Shaping a nanobody against a helical surface of an ATP-binding protein

A surface that mixes exposed hydrocarbon with charged groups poses a double problem: a binder must cover the nonpolar patches while replacing the water it strips from their polar neighbors. The site considered here, on an ATP-binding protein from Streptomycetaceae, was such a surface, built largely of helices and adjoining loops. The binder was a 115-residue nanobody. All structures and outcomes came from computation, and none from an assay.

Target sequence: MTVEPAGGPPGTGEELLLRRRFAGVDIPRLRVLVESCAALSGLPEARRGDFVVAMDAVAGNVVQHAGGAGLLVLARTAEELRCRVTDRGPGFTEDVIPDLAPGLNGACRGRGLWLTRLITDRLAVTRGPDGTTVTFAMTLR

Starting nanobody: EVQLVESGGGLVQTGDSLRLSCAASGSISNVYVTAWFRQAPGKQRELVARVTRSGSIRYADFAKVRFTISRDTAKQTVYLQMSSLRPEDTAVYYCAVFTHSRAYWGQGTQVTVSS

Predicted complex (target, then binder):
């Protein structure tokens, strides 16, 4: 079941689990692979579901808004499971809270990371020479 | 349409405790996050605490020690137990529920902490 072996620099403690380029057609397979890696990392079923929802939100955003393709990297340390999604498109908004007035209900819109930020333990957005990377993580317990 | 209703706010003194409650007027399917937010005058709304479908809880730094979020899924009710209240906790407190595609917000309950 092991995906690629640990690929982090010496002393980091980060083990590479999965590295996949993807487009929209690949998302169903990514769900299966990510869920399997999360299971092997010890996440209970419900927490695996939360992690896959986060992956769907970020990867789906890439497919819809960032040129249709991206790179997913799944890695683990002793303390957390990390997913990094990189795209070369216009990037992601960092809005955490849907822009609705108090007392109102409504659809969530846009390319914001609000759900991912609320359901995972850690979220970061970085820019680099390869484009924008969204990293989200869950602690391993 | 389902409405979230907060209760339990009020005027209290520094050091007091309050328990806020939030109930939904009906069922909301596929809830991923239930949360408390607050908004002080002139400030942006900020997260206080949230619980995910899996039961994972997170607090803002100011709330970690003094506040406890809990929920009763049978009653579709979420609570915020606030203790050791300070004047800087004065704000309108909002309940929120998030599904994959929708956000639900209550109208809020005022908490005012004096002296």
């Amino acid at each position: 079941m092991t995906v690629e072996p640990a690929g982090g620099p010496p002393g980091t403690g980060e083990e590479l689990l999965l590295r996949r380029r993807f487009a929209g057609v690949d998302i169903p397979r990514l769900r299966v692979l990510v869920e399997s890696c999360a299971a092997l990392s010890g996440l209970p079923e419900a927490r695996r579901g939360d992690f896959v929802v986060a992956m769907d939100a970020v990867a789906g955003n890439v497919v819809q808004h960032a040129g249709g393709a991206g790179l997913l990297v799944l890695a683990r340390t002793a303390e957390e499971l990390r997913c990094r999604v990189t795209d070369r498109g216009p990037g992601f908004t960092e809005d955490v809270i849907p822009d609705l007035a108090p007392g109102l209900n409504g659809a969530c819109r846009g390319r914001g990371l609000w759900l991912t930020r609320l359901i995972t333990d850690r979220l970061a957005v970085t820019r680099g020479p390869d484009g924008t990377t969204v990293t989200f993580a869950m602690t391993l317990r | 349409e389902v409405q979230l209703v907060e209760s339990g706010g009020g005027l209290v003194q520094t050091g007091d405790s309050l328990r806020l409650s939030c109930a939904a007027s009906g069922s909301i399917s596929n809830v991923y996050v239930t949360a408390w937010f607050r908004q002080a005058p002139g400030k942006q709304r900020e997260l206080v605490a949230r619980v995910t479908r899996s039961g994972s809880i997170r607090y803002a730094d100011f709330a970690k020690v003094r506040f406890t979020i809990s929920r009763d899924t049978a009653k579709q009710t979420v609570y915020l137990q606030m203790s050791s209240l300070r004047p800087e906790d004065t704000a309108v407190y909002y309940c929120a529920v998030f599904t994959h595609s929708r956000a639900y917000w209550g109208q809020g309950t005022q908490v005012t902490v004096s002296s």

Residues are numbered sequentially along each chain, without an antibody numbering scheme. In the starting model, the nanobody's CDR1 lay on the target's V53, L115 and L118, and CDR2 reached D50, L118, I119, T120 and D121. CDR3 and the framework met W114 and the target loop preceding it. Each step mutated the best design so far and was compared with it.

The predicted outcome of the first step, Y32F with V33I in CDR1, was a loss of binding. Y32 had touched the target's V53 and L115, whereas phenylalanine kept only V53. The larger I33 traded the target's L118 for L115 and I119. This reshuffling of nonpolar contacts did not clearly explain the loss.

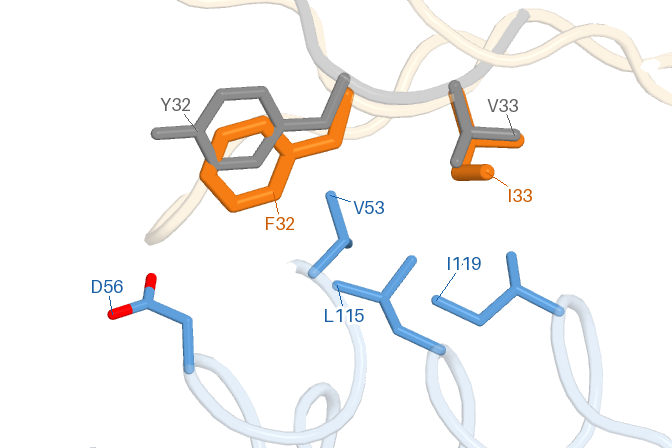
Y32F and V33I near target V53, L115 and I119, with the old binder laid onto the new pose, old side chains gray, new ones orange and target residues blue. In every panel, a dashed line is a polar contact in that particular model; the text counts only contacts that most of the models share.

Introduced into CDR2, R50I with S56E was a severe setback for predicted binding, and no reliable pose emerged. R50 had lain against the target's L118 and hydrogen-bonded to its backbone, a bond that an isoleucine side chain cannot make. S56 had no stable contact, but glutamate there may have been repelled by the target's nearby D50.

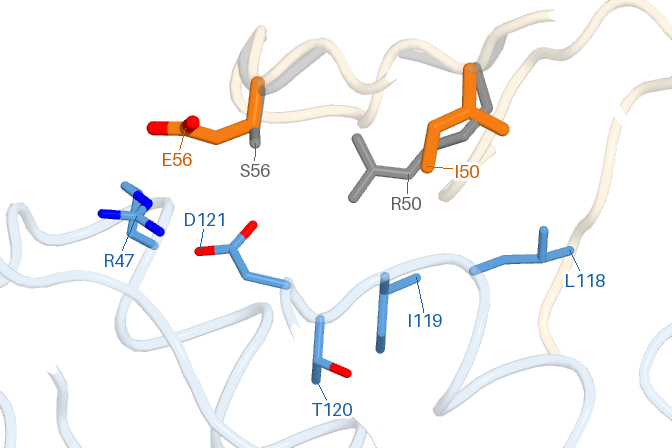
R50I and S56E near target R47, L118 and D121, with the variant laid onto the earlier pose.

The variant with T52Y in CDR2 and Y104H in CDR3 showed a large loss of predicted affinity, and its placement was uncertain. T52 had hydrogen-bonded to the target's D50 beside I119, where a tyrosine ring may not have fitted. Y104 had rested on the target's N105, so either mutation could have been responsible.

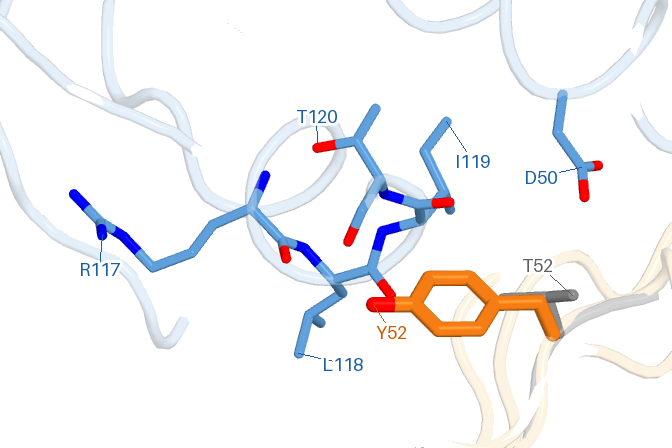
T52Y near target D50, L118 and I119, with the variant laid onto the earlier pose.

Computationally, the binder carrying F98T and R102I in CDR3 bound less well than the best design so far. F98 had covered the target's P98, W114 and L118, and R102 had touched its G106. Threonine offered less nonpolar surface and isoleucine removed a charge, but without a dependable pose the cause remained open.

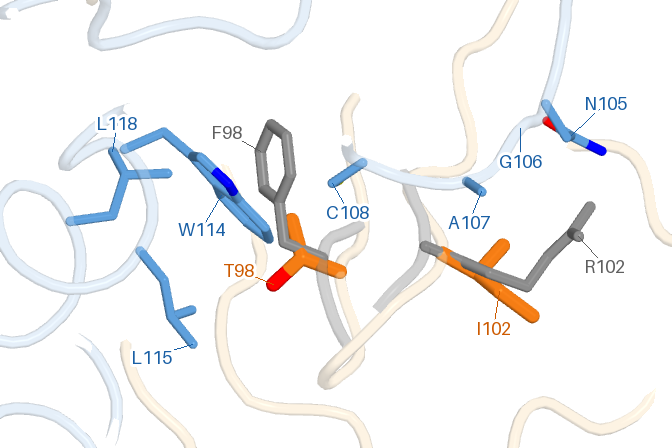
F98T and R102I near target G106, W114 and L118, with the variant laid onto the earlier pose.

When Y32G and R53N were introduced, predicted binding was essentially unchanged. Glycine only grazed the target's V53 and L115, although the binder's V33 now reached L115, perhaps compensating. Position 53 in CDR2 made no lasting contact before or after, and the framework's R45 lost the target's P102. The ring at position 32 seemed dispensable, but the starting design was retained.

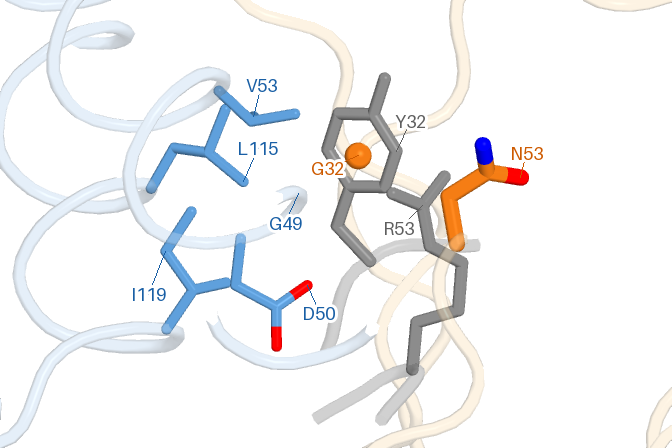
Y32G and R53N near target D50, V53 and L115.

Introducing V33I with T52L also left predicted binding about the same, and neither was kept. I33 added the target's L115 and I119 to its contact with L118, while the binder's Y32 lost L115. L52 still touched the target's D50 and I119 but gave up threonine's hydrogen bond, a cost that the extra nonpolar contact may have offset.

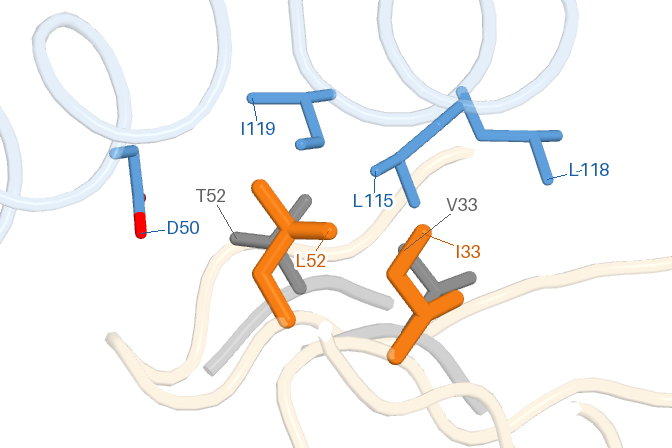
T52L and V33I near target D50, L115, L118 and I119.

The predicted outcome of S54R, S56R and T99Y together was weaker binding, with no trustworthy pose. S54 had touched the target's A46 and hydrogen-bonded to D50, S56 had been free, and T99 in CDR3 had only brushed W114. Although arginine can pair with aspartate, two long cations may have been awkward beside the target's R47.

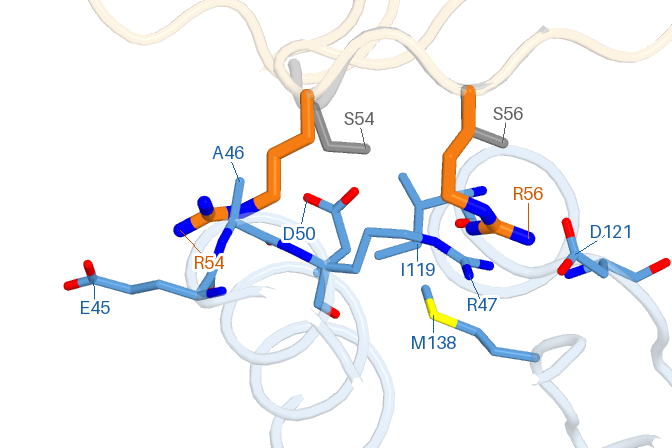
S54R and S56R near target A46, R47 and D50, with the variant laid onto the earlier pose.

In CDR2, R50H with T52G was a major setback for modelled binding and left the pose unresolved. Histidine was probably too short to copy arginine's bond to the target's L118 backbone, and glycine had no side chain to offer D50 or I119. Two polar attachments were thus put at risk together.

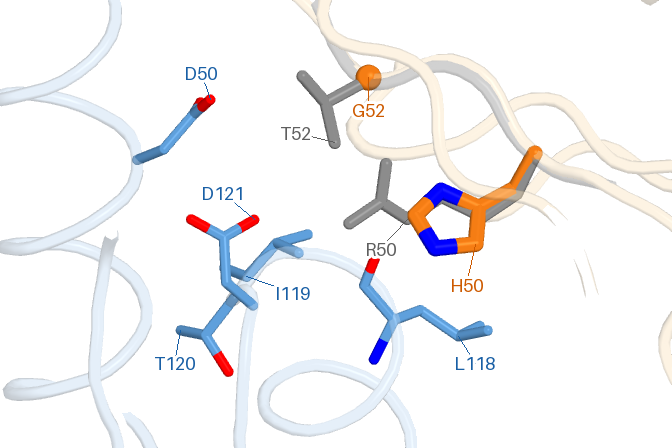
R50H and T52G near target D50, L118 and I119, with the variant laid onto the earlier pose.

For the CDR2 variant S56K with R58Q, predicted affinity fell sharply, and the model could not place it reliably. R58 had formed a salt bridge with the target's D121 and a hydrogen bond to the T120 backbone. Neutral glutamine could not maintain the salt bridge, while lysine brought a positive charge near the target's R47.

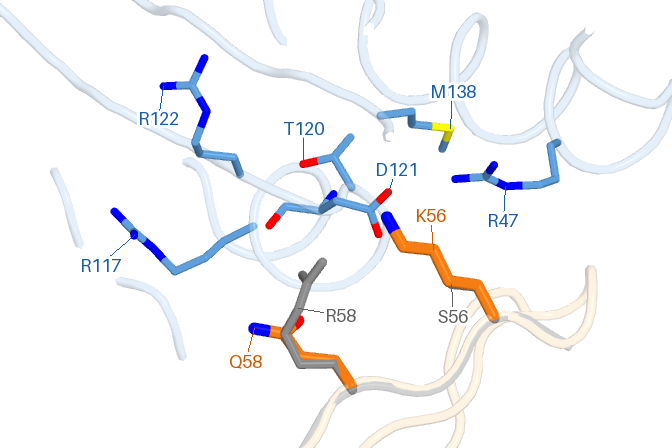
S56K and R58Q near target R47, T120 and D121, with the variant laid onto the earlier pose.

In the calculations, the binder carrying V33I and Y104L bound far less well and had no secure pose. V33 had lain on the target's L118, and Y104 on its N105. Because I33 had been tolerated alongside T52L, suspicion fell on the loss of tyrosine, as in the earlier Y104H variant, although neither step isolated it.

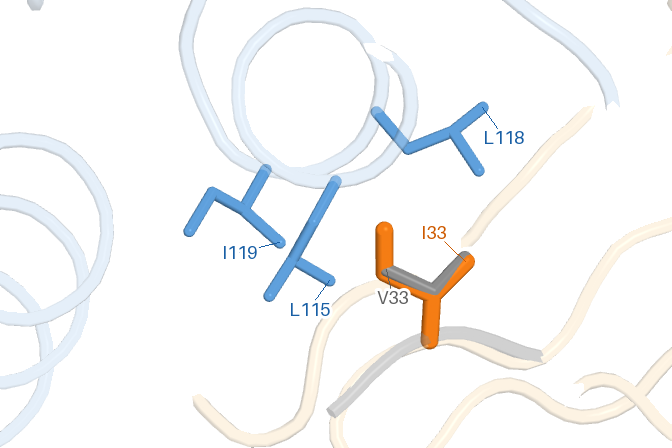
V33I near target L115, L118 and I119, with the variant laid onto the earlier pose.

When Y32T and R58Y were introduced, predicted binding weakened and the pose became doubtful. Position 32, facing the target's V53 and L115, had already tolerated glycine. The likelier cause was therefore position 58, where uncharged tyrosine could not replace arginine's salt bridge to the target's D121.

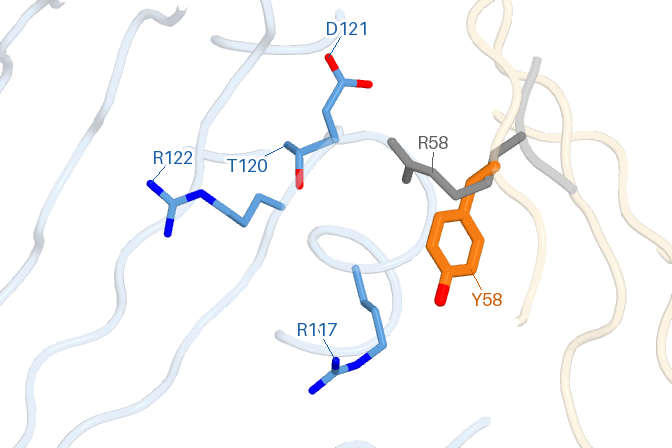
R58Y near target R117, T120 and D121.

Introducing S54I with A103W greatly lowered predicted binding, and no convincing pose was found. Isoleucine removed the hydroxyl that had been available to the target's D50. A103 in CDR3 had sat against the target's P98, with a backbone-to-backbone hydrogen bond to G106, and so close an approach may have left no room for tryptophan.

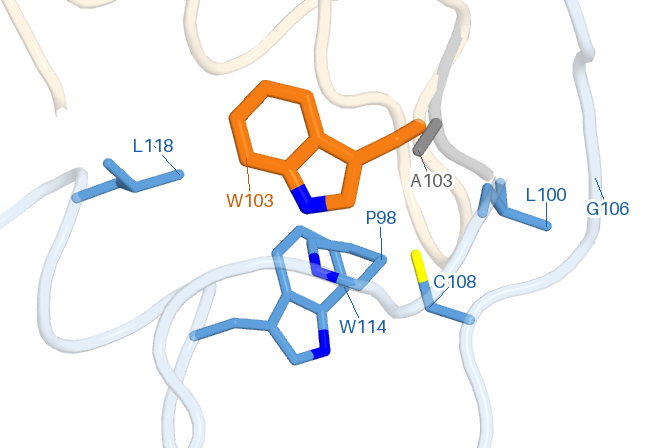
A103W near target P98, G106 and W114, with the variant laid onto the earlier pose.

The predicted outcome of S54G with H100R was a gain in binding, and this variant became the best design so far. G54 gave up contact with the target's A46 but hydrogen-bonded to D50 through its backbone. In CDR3, H100 had scarcely reached the target's W114, whereas the longer, positively charged R100 formed a salt bridge with D56. In the framework, R45 also paired with the target's D99, and W105 bonded to the P98 backbone. The new charge pairs plausibly contributed to the gain.

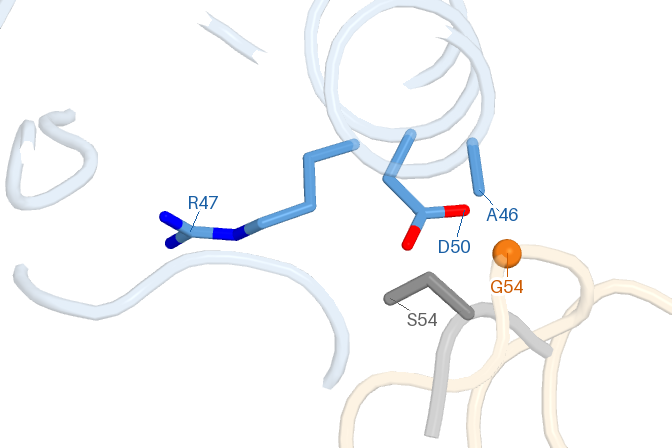
S54G near target A46, R47 and D50.

Introduced into this new design, R50V with G54N was a setback for predicted binding. V50 touched the target's L118 but lost arginine's bond to its backbone, while N54 met A46 and G49 and hydrogen-bonded to D50. The pose shifted: the binder's V33, F37 and S56 gained contacts, but R45 lost its salt bridge, V2 its bond to the target's N105, and F37 its contact with I97. Nonpolar contact alone seemed a poor substitute for R50.

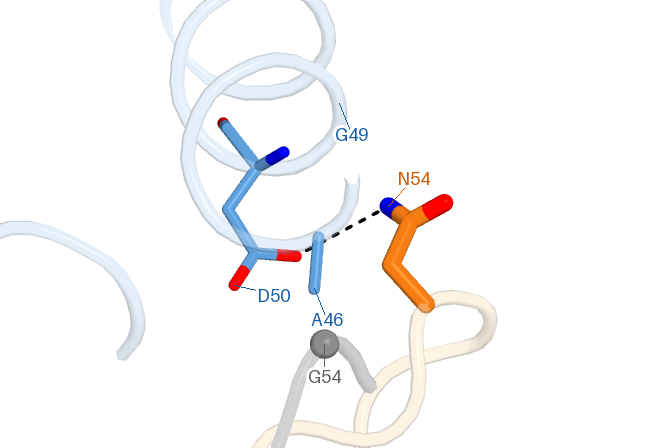
G54N near target A46, G49 and D50.

The variant G54F with F98S gained predicted affinity and was carried forward. F54 exchanged glycine's backbone bond for broad contact with the target's A46, G49, D50 and V53, where small helical residues probably left room for a flat ring. S98 kept the target's W114 but lost I97 and L118, while the binder's F37 and A103 also came to touch W114, perhaps using the vacated space. The gain came despite the loss of the R45 salt bridge and of contacts from the binder's S101 and R102, and despite R58 nearing the target's like-charged R47.

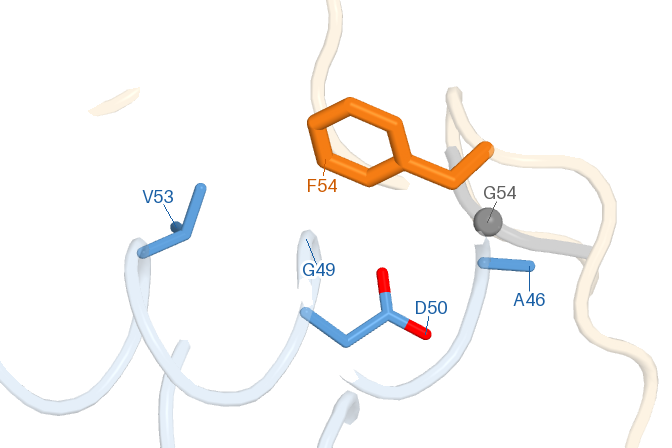
G54F near target A46, G49, D50 and V53.

Computationally, the binder carrying I28T, Y32L and S56T bound more favorably and became the best design so far. Position 28 in CDR1 made no stable contact in either form, and L32 preserved tyrosine's contacts with the target's V53 and L115. S56 had only skimmed the target's A46, R47 and D50, whereas threonine, with its added methyl, settled against the first two and hydrogen-bonded to D50. The binder's R50 also gained a bond to the target's I119 backbone. T56 offered the clearest explanation, although it was not tested alone.

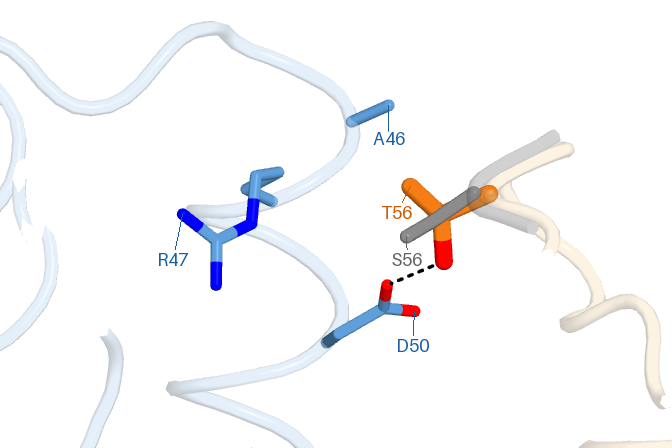
S56T near target A46, R47 and D50.

This design was the best overall, with a confidently modelled interface and far better predicted binding than the start. It carried I28T, Y32L, S54F, S56T, F98S and H100R.

Final nanobody: EVQLVESGGGLVQTGDSLRLSCAASGSTSNVLVTAWFRQAPGKQRELVARVTRFGTIRYADFAKVRFTISRDTAKQTVYLQMSSLRPEDTAVYYCAVSTRSRAYWGQGTQVTVSS

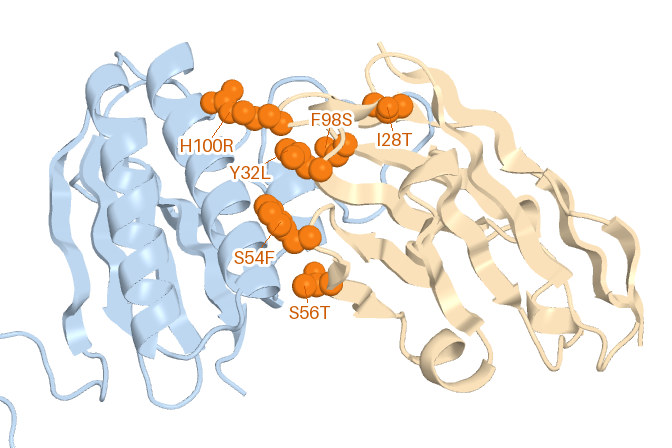
The whole final complex, with the target pale blue, the binder pale orange and side chains that differ from the start as orange spheres.

The predictions favored a binder that covered the target's nonpolar helical surface and answered the polar groups around it. Aliphatic L32 and V33 lay over the target's V53, L115, L118 and I119, an aromatic ring at binder position 54 covered A46 and G49, and the binder's F37, S98 and A103 met W114. Three binder arginines supplied polar attachments: R50 to the target's L118 and I119 backbone, R58 to D121 and R100 to D56. Small hydroxyl-bearing side chains at binder positions 52 and 56 suited the target's D50.

The predictions disfavored variants that replaced the binder's R50, R58 or Y104, put a charge at position 56, or placed a bulky ring at 52 or 103. Since mutations always came in combination, these preferences remained inferences, and whether any design really binds was not established.